User: The target is a ParE-like toxin domain-containing protein from Cedecea sp. NFIX57, possibly just one domain, and the binder is an antibody Fv.

Target: MPRTNVVEAVPGLTLASPAPPACLSKANRQVMAFREGAHNYCQLKDRRQKGVLKINVGPFWRLFSRNNGESWVLMTHERYDTERKKKR

Starting Fv: VH: QVQLVESGGGVVQPGRSLRLSCAASGFTFSKYAMHWVRQAPGKGLEWVAVMGAGSGSTDYVDSVKGRFTISRDNSKNTLYLQMNRLRAEDTAVYYCARFDDFVLDPDGRYYFNGIDVWGQGTTVTVSS VL: DIQMTQSPSSLSASVGDRVTITCRASQGIDDDLGWYQQKPGKAPKRLIYAASNLQSGVPSRFSGSGSGTEFTLTISSVQPEDFVTYYCLQEYSRKFTFGGGTKVEIK

Predicted starting complex, target first:
Amino acid sequence: MPRTNVVEAVPGLTLASPAPPACLSKANRQVMAFREGAHNYCQLKDRRQKGVLKINVGPFWRLFSRNNGESWVLMTHERYDTERKKKR
Amino acid sequence: QVQLVESGGGVVQPGRSLRLSCAASGFTFSKYAMHWVRQAPGKGLEWVAVMGAGSGSTDYVDSVKGRFTISRDNSKNTLYLQMNRLRAEDTAVYYCARFDDFVLDPDGRYYFNGIDVWGQGTTVTVSS
Amino acid sequence: DIQMTQSPSSLSASVGDRVTITCRASQGIDDDLGWYQQKPGKAPKRLIYAASNLQSGVPSRFSGSGSGTEFTLTISSVQPEDFVTYYCLQEYSRKFTFGGGTKVEIK
């Protein structure tokens, strides 16, 4: 078995770039809390793009969903700022 | 030894400008997000601005947005706060602070850290 | 923006008392909360990070607890040097927010 600091993403979570294990662990916790009904997310205000959600993972990482939380992408907040401005 | 040293404070009239500096040493400056925090006389701490690691993005408390600009020069290990159109309510001690995000401790564990190092502060007084 | 409501704003205690300070966040902030001590005329010093982890070199009489929206700093037996001001800080969003502070005064 590999040692100790390996953390795997929960189903429905992918990474846009490598993240430290502690960051991924917090991201997993936040996704699971969302699925259990926690209001730990912010819905983006673009009424034409329903189901665009964000969850913070500390001040510099974001979980981003374009499908009402069915799936999530973990990214830096800089990448999130770029991605949230893209049209679909 | 990790150290932050602020400078550039002083007494100025309302409407004038000041530029604060924060000299960093003892760590790889470009890898850390940096903050300015202020404290008016007899008041609590107020967060002012952040600049992300590298040449990262910035954010500001609403009361200074459009007047203050945070910047960094990674080659000089220095953080700056350009303060324009100063007001009496900007009177405060200004602290430079280092934020550390996800840290590997000596035992090989990652954890979320936070603001871990503060400078001693530099005083800005805005009065007629 | 995330508001942090810290209480009480001041309290009086005798040496040896147990002191409890509370911070409440206006939204969930996970465990992204630090506790800071500030002596008069000095920069703040971190006591607790990530809600419950004791900073190296801080006496074990200090402890932190909570997650989500409710957080507590406890001093199990207040010492003479502890009669200073304490702040919580949310580090969940890029716009950080301090609590209003708690001044602990000698009775």

Where is the site?

Model: It spans the target's helix around Ala22, Lys26 and Arg29, the stretch from Asn56 to Arg62, and His77 and Glu78. Every structure and outcome here comes from a prediction model, with nothing measured in a lab. Numbering is sequential along each chain; HC and LC mark the antibody's heavy and light chains, and unmarked residues are the target's.

User: What happens with LC p.Asp32Trp and LC p.Tyr92Gln?

Model: LC Asp32 forms a salt bridge with Lys26, while LC Tyr92 hydrogen-bonds to Gln30 and Asn56. The pair is predicted to be very damaging, leaving no reliable pose. Losing the charge may matter, but the swaps cannot be separated.

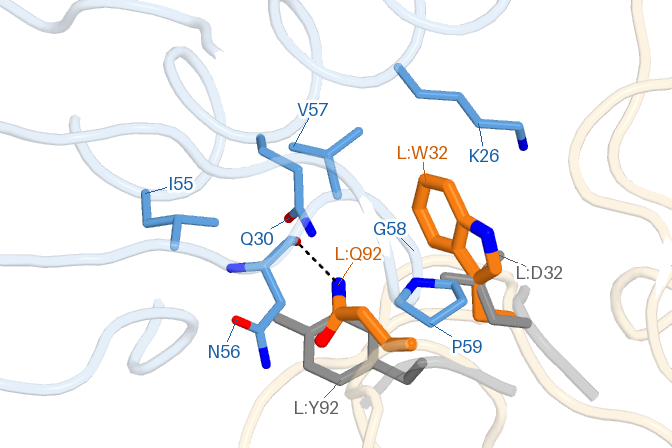
LC p.Asp32Trp and LC p.Tyr92Gln near Lys26, Gln30 and Asn56, with old side chains gray, new ones orange and target residues blue. These views use one predicted model apiece and draw its polar contacts as dashes; the text counts only contacts that most of the models share.

User: And HC p.Tyr110Gly, HC p.Phe112Trp and LC p.Asp30Ser?

Model: HC Tyr110 covers Pro20 through Ala22, HC Phe112 lies against Lys26 and Pro59, and LC Asp30 pairs with Lys26 and Arg29. The modelled interaction gets weaker. The pose shifts and all these contacts go, which LC Ser30's hydrogen bond to Lys54 apparently cannot offset.

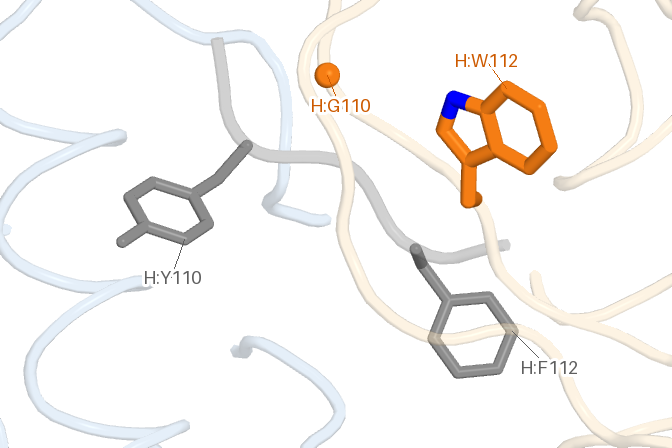
HC p.Tyr110Gly and HC p.Phe112Trp, with the old binder overlaid on the new pose and no target residue near enough to draw.

User: What about HC p.Asp101Asn, HC p.Tyr111Trp and LC p.Asp30Asn?

Model: HC Asp101 grazes Phe60 and Trp61, HC Tyr111 brushes Ala22, and LC Asp30 has its salt bridges. Predicted affinity is far lower, with no dependable pose. Neutralizing LC Asp30 is one possible cause.

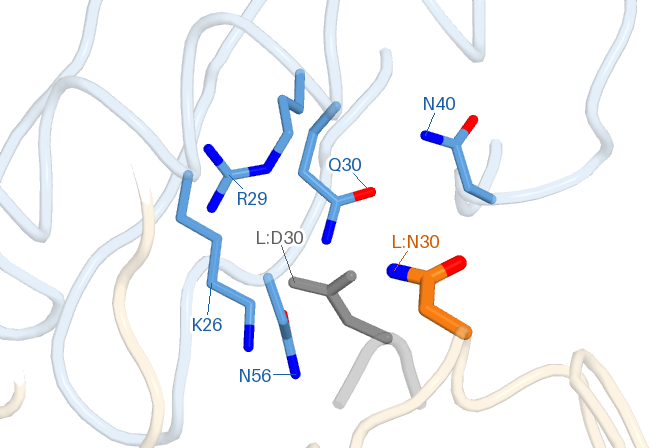
LC p.Asp30Asn near Lys26, Arg29 and Gln30.

User: How does HC p.Gly52Met fare?

Model: This CDR-H2 glycine only skims Phe60. The swap is expected to hurt. Methionine packs against Phe60 and His77, and HC Ser55 gains a hydrogen bond to Glu78, so the contacts don't explain the loss.

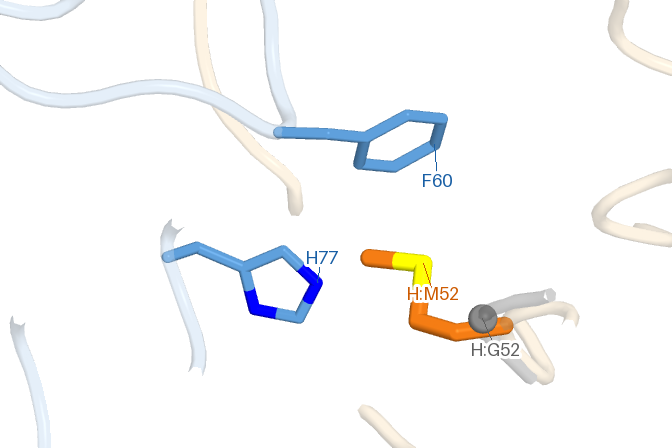
HC p.Gly52Met beside Phe60 and His77.

User: And HC p.Gly52Tyr?

Model: Replacing the same lightly touching glycine, it is superior by the score and becomes the working design. Tyrosine reaches Phe60, His77 and Glu78, and HC Ser55 and HC Ser57 hydrogen-bond to Glu78, although LC Tyr92 lets go of Gln30. Fuller engagement of Glu78 may be what sets it apart from methionine.

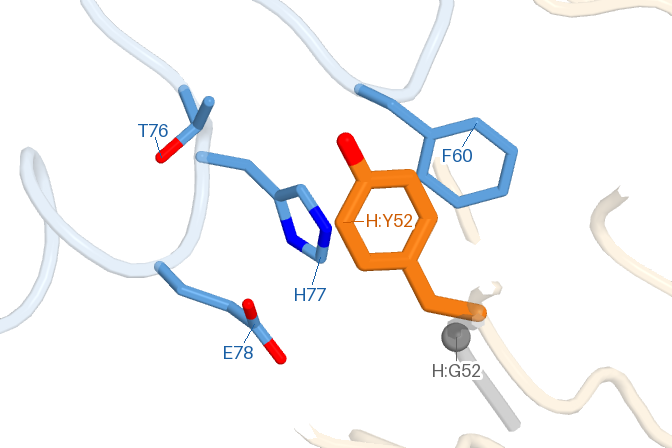
HC p.Gly52Tyr beside Phe60, His77 and Glu78.

User: What of HC p.Ser57Phe, HC p.Asp101Trp and LC p.Phe96Tyr?

Model: HC Ser57 bonds to Glu78, HC Asp101 now touches Phe60 and hydrogen-bonds to Trp61, and LC Phe96 rests on Pro59. This step is expected to hurt badly, and no convincing pose emerges. All the replacements are larger, so crowding is plausible.

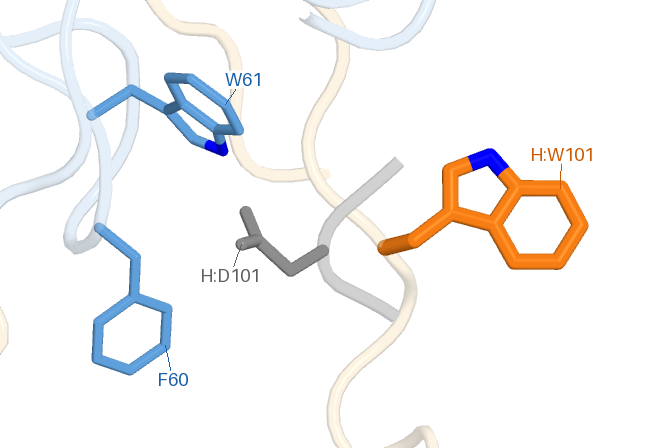
HC p.Asp101Trp near Phe60 and Trp61, with the variant overlaid on the earlier pose.

User: Then HC p.Ser57Thr, HC p.Phe102Leu and LC p.Tyr49Phe?

Model: HC Ser57 holds Glu78, and HC Phe102 nestles among Pro20, Ala22, Cys23, Lys26 and Trp61; framework LC Tyr49 has no consistent contact. The variant is far inferior by the score and cannot be placed reliably. Losing the well-surrounded ring is a suspect, though not isolated here.

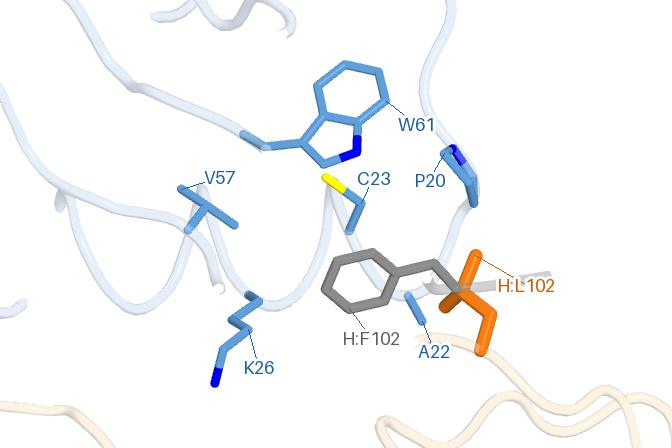
HC p.Phe102Leu among Pro20, Ala22, Cys23, Lys26 and Trp61.

User: What do HC p.Asp100Leu and LC p.Tyr92Asn do?

Model: HC Asp100 has no lasting target contact, and LC Tyr92 leans on Asn56 with a backbone hydrogen bond. Predicted affinity is higher, so both enter the working design. LC Asn92 hydrogen-bonds to Asn56 and LC Gly28 gains a backbone bond with His39, while the HC Asp101 bond to Trp61 disappears. A compact amide may fit better, but HC Leu100 could contribute indirectly despite staying off the target.

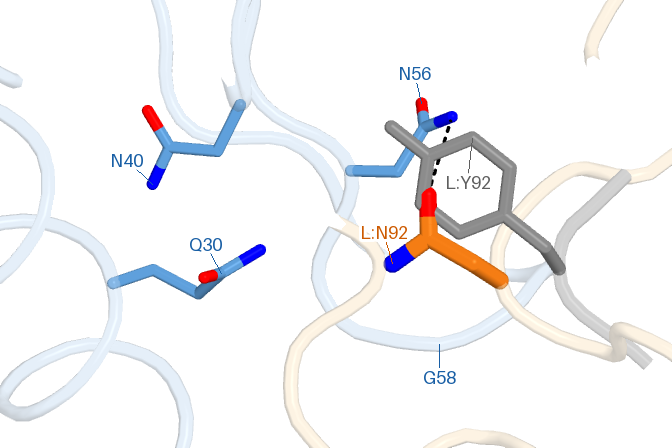
LC p.Tyr92Asn near Gln30, Asn40 and Asn56.

User: How about LC p.Asn92Thr, LC p.Ser93Tyr and LC p.Phe96Tyr?

Model: In CDR-L3, LC Asn92 bonds to Asn56, LC Ser93 grazes Asn56 and Pro59, and LC Phe96 meets Pro59. The modelled interaction gets much weaker. New hydrogen bonds reach the Gly58 and Asn40 backbones, but the pose moves, losing packing on Glu78, Lys26 and Phe60, which probably outweighs them.

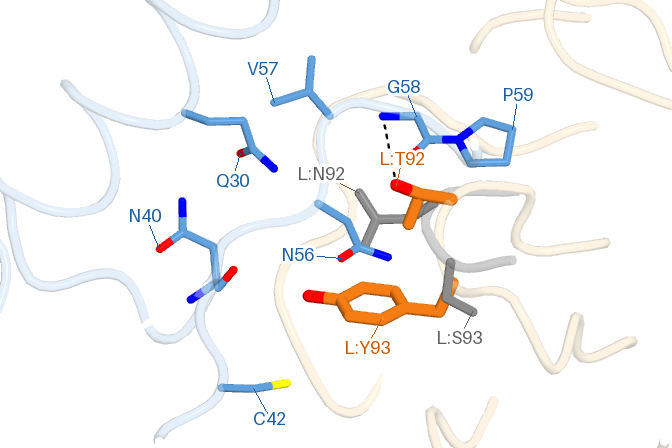
LC p.Asn92Thr and LC p.Ser93Tyr near Asn40, Asn56 and Gly58.

User: And HC p.Phe99Leu, LC p.Asp32Phe and LC p.Arg94Gly?

Model: HC Phe99 covers Pro59 and Phe60, and LC Asp32 pairs with Lys26. LC Arg94, though near the like-charged Arg62, packs on Phe60, hydrogen-bonds to His77 and bridges to Asp81. The combination is predicted to be severely damaging, with no trustworthy pose, perhaps because several anchors change at once.

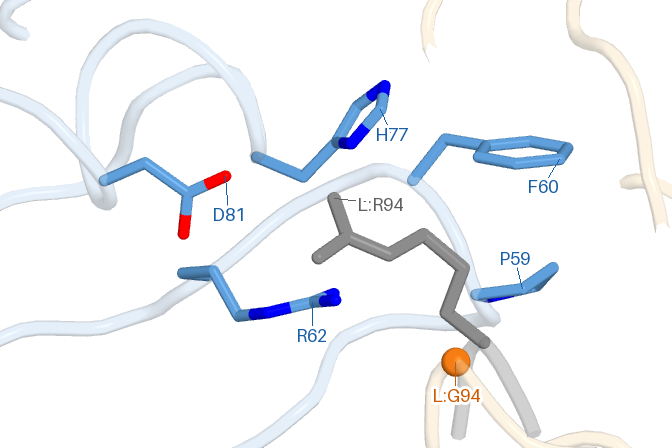
LC p.Arg94Gly near Phe60, Arg62, His77 and Asp81, with the variant overlaid on the earlier pose.

User: What does HC p.Tyr110Met do?

Model: The tyrosine currently lies over Pro21 and Ala22. The swap is predicted to be tolerated, with essentially no change, and is not kept. Methionine covers Pro20 and Ala22, suggesting that nonpolar bulk suffices here.

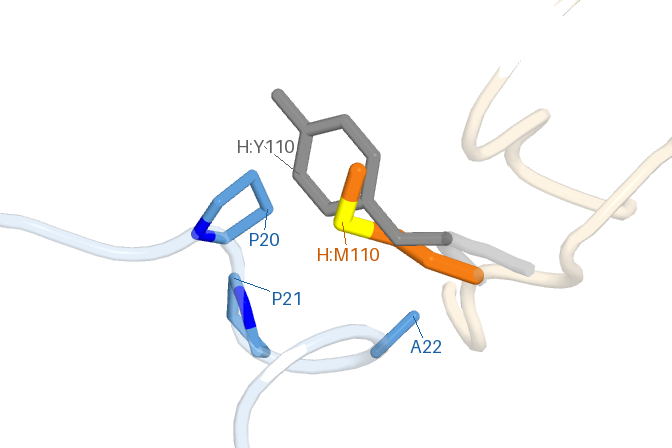
HC p.Tyr110Met beside Pro20, Pro21 and Ala22.

User: And LC p.Arg94Ser?

Model: This removes the arginine contacting Phe60, His77 and Asp81. Predicted affinity is lower. Serine only brushes Pro59 and Arg62, and HC Tyr52 slips off Glu78. The arginine's reach seems worth any repulsion from Arg62.

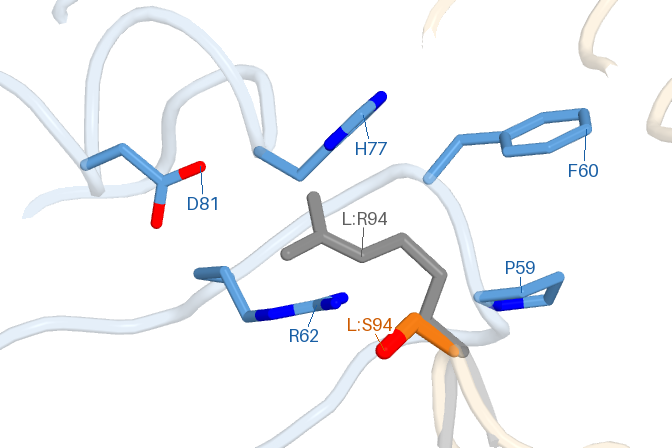
LC p.Arg94Ser near Phe60, Arg62, His77 and Asp81.

User: What about HC p.Phe102Leu alone?

Model: This CDR-H3 ring spans Pro20, Ala22, Cys23, Lys26 and Trp61. Its replacement is expected to hurt greatly. Leucine retains only Pro20, and packing on Glu78 and Phe60 is lost elsewhere. It is probably too small to fill the recess.

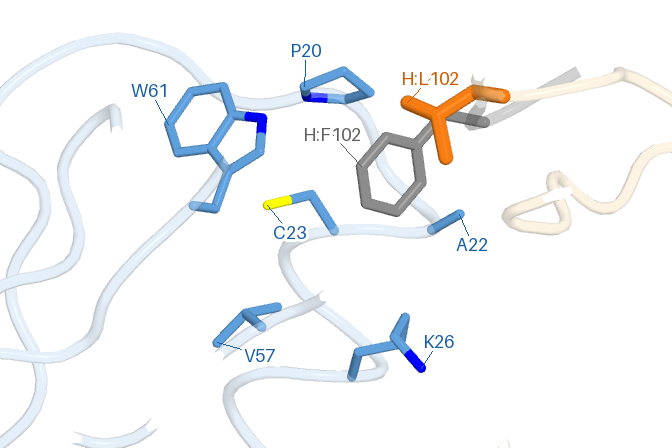
HC p.Phe102Leu near Pro20, Cys23, Lys26 and Trp61.

User: And LC p.Asp30Pro?

Model: The CDR-L1 aspartate bridges to Lys26 and Arg29 and touches Gln30. The result is far inferior by the score. Proline keeps only Gln30, and LC Gly28 loses its bond to His39. Lost charge likely matters, as it may for serine and asparagine earlier, and proline could also distort the loop.

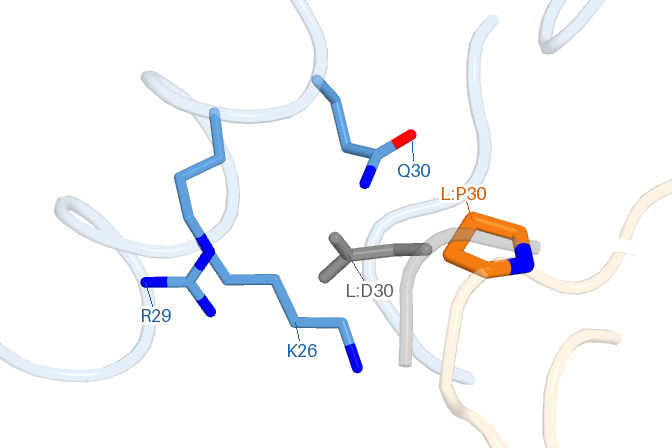
LC p.Asp30Pro beside Lys26, Arg29 and Gln30.

User: What happens with LC p.Asp31Glu?

Model: This aspartate also pairs with Lys26 and Arg29. The modelled interaction gets weaker. Glutamate keeps Arg29 but misses Lys26, so length appears to matter alongside charge.

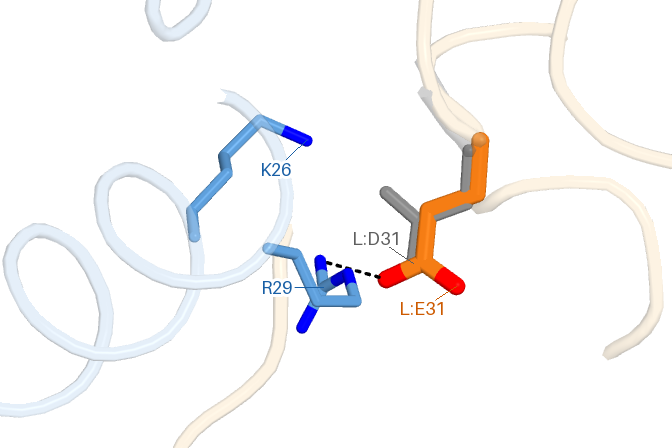
LC p.Asp31Glu beside Lys26 and Arg29.

User: And HC p.Tyr52Asn, HC p.Asp101Gly and HC p.Leu104Ala?

Model: HC Tyr52 contacts Phe60, His77 and Glu78, HC Asp101 skims Phe60, and HC Leu104 has no stable contact. The step is predicted to be advantageous and becomes the working design. HC Asn52 keeps Phe60 and hydrogen-bonds to Glu78, while LC Arg94 packs on His77 but releases Asp81. The Glu78 bond may help, though the other swaps, both off the target, could act through loop shape.

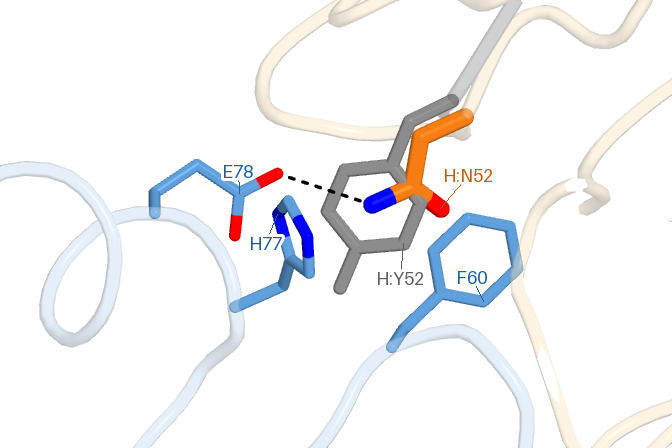
HC p.Tyr52Asn beside Phe60, His77 and Glu78.

User: Which design is best overall?

Model: This last one, far superior to the start by the score, with a confidently predicted interface. It carries HC p.Gly52Asn, HC p.Asp100Leu, HC p.Asp101Gly, HC p.Leu104Ala and LC p.Tyr92Asn.

Final Fv: VH: QVQLVESGGGVVQPGRSLRLSCAASGFTFSKYAMHWVRQAPGKGLEWVAVMNAGSGSTDYVDSVKGRFTISRDNSKNTLYLQMNRLRAEDTAVYYCARFLGFVADPDGRYYFNGIDVWGQGTTVTVSS VL: DIQMTQSPSSLSASVGDRVTITCRASQGIDDDLGWYQQKPGKAPKRLIYAASNLQSGVPSRFSGSGSGTEFTLTISSVQPEDFVTYYCLQENSRKFTFGGGTKVEIK

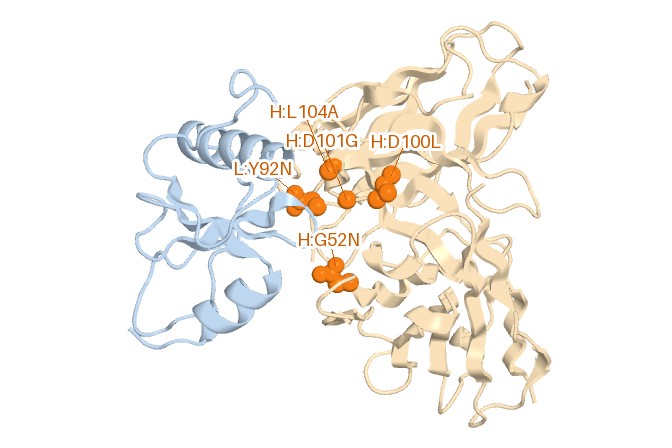
The final complex, with the target pale blue, the binder pale orange and side chains that differ from the start as orange spheres.

User: So what does this target want?

Model: The predictions favor aspartates at LC 30, 31 and 32 facing Lys26 and Arg29, phenylalanine at HC 102 between the helix and Trp61, and arginine at LC 94 against Phe60 and His77. The best design also keeps HC Phe99, HC Phe112 and LC Phe96 around Pro59, and LC Asn92 at Asn56, though none is tested alone. Glu78 seems to suit polar partners: asparagine or tyrosine at HC 52, supported by serines at HC 55 and 57. HC 110 accepts tyrosine or methionine.

The predictions argue against removing or lengthening the CDR-L1 acids, shrinking HC Phe102 or LC Arg94, and placing methionine at HC 52.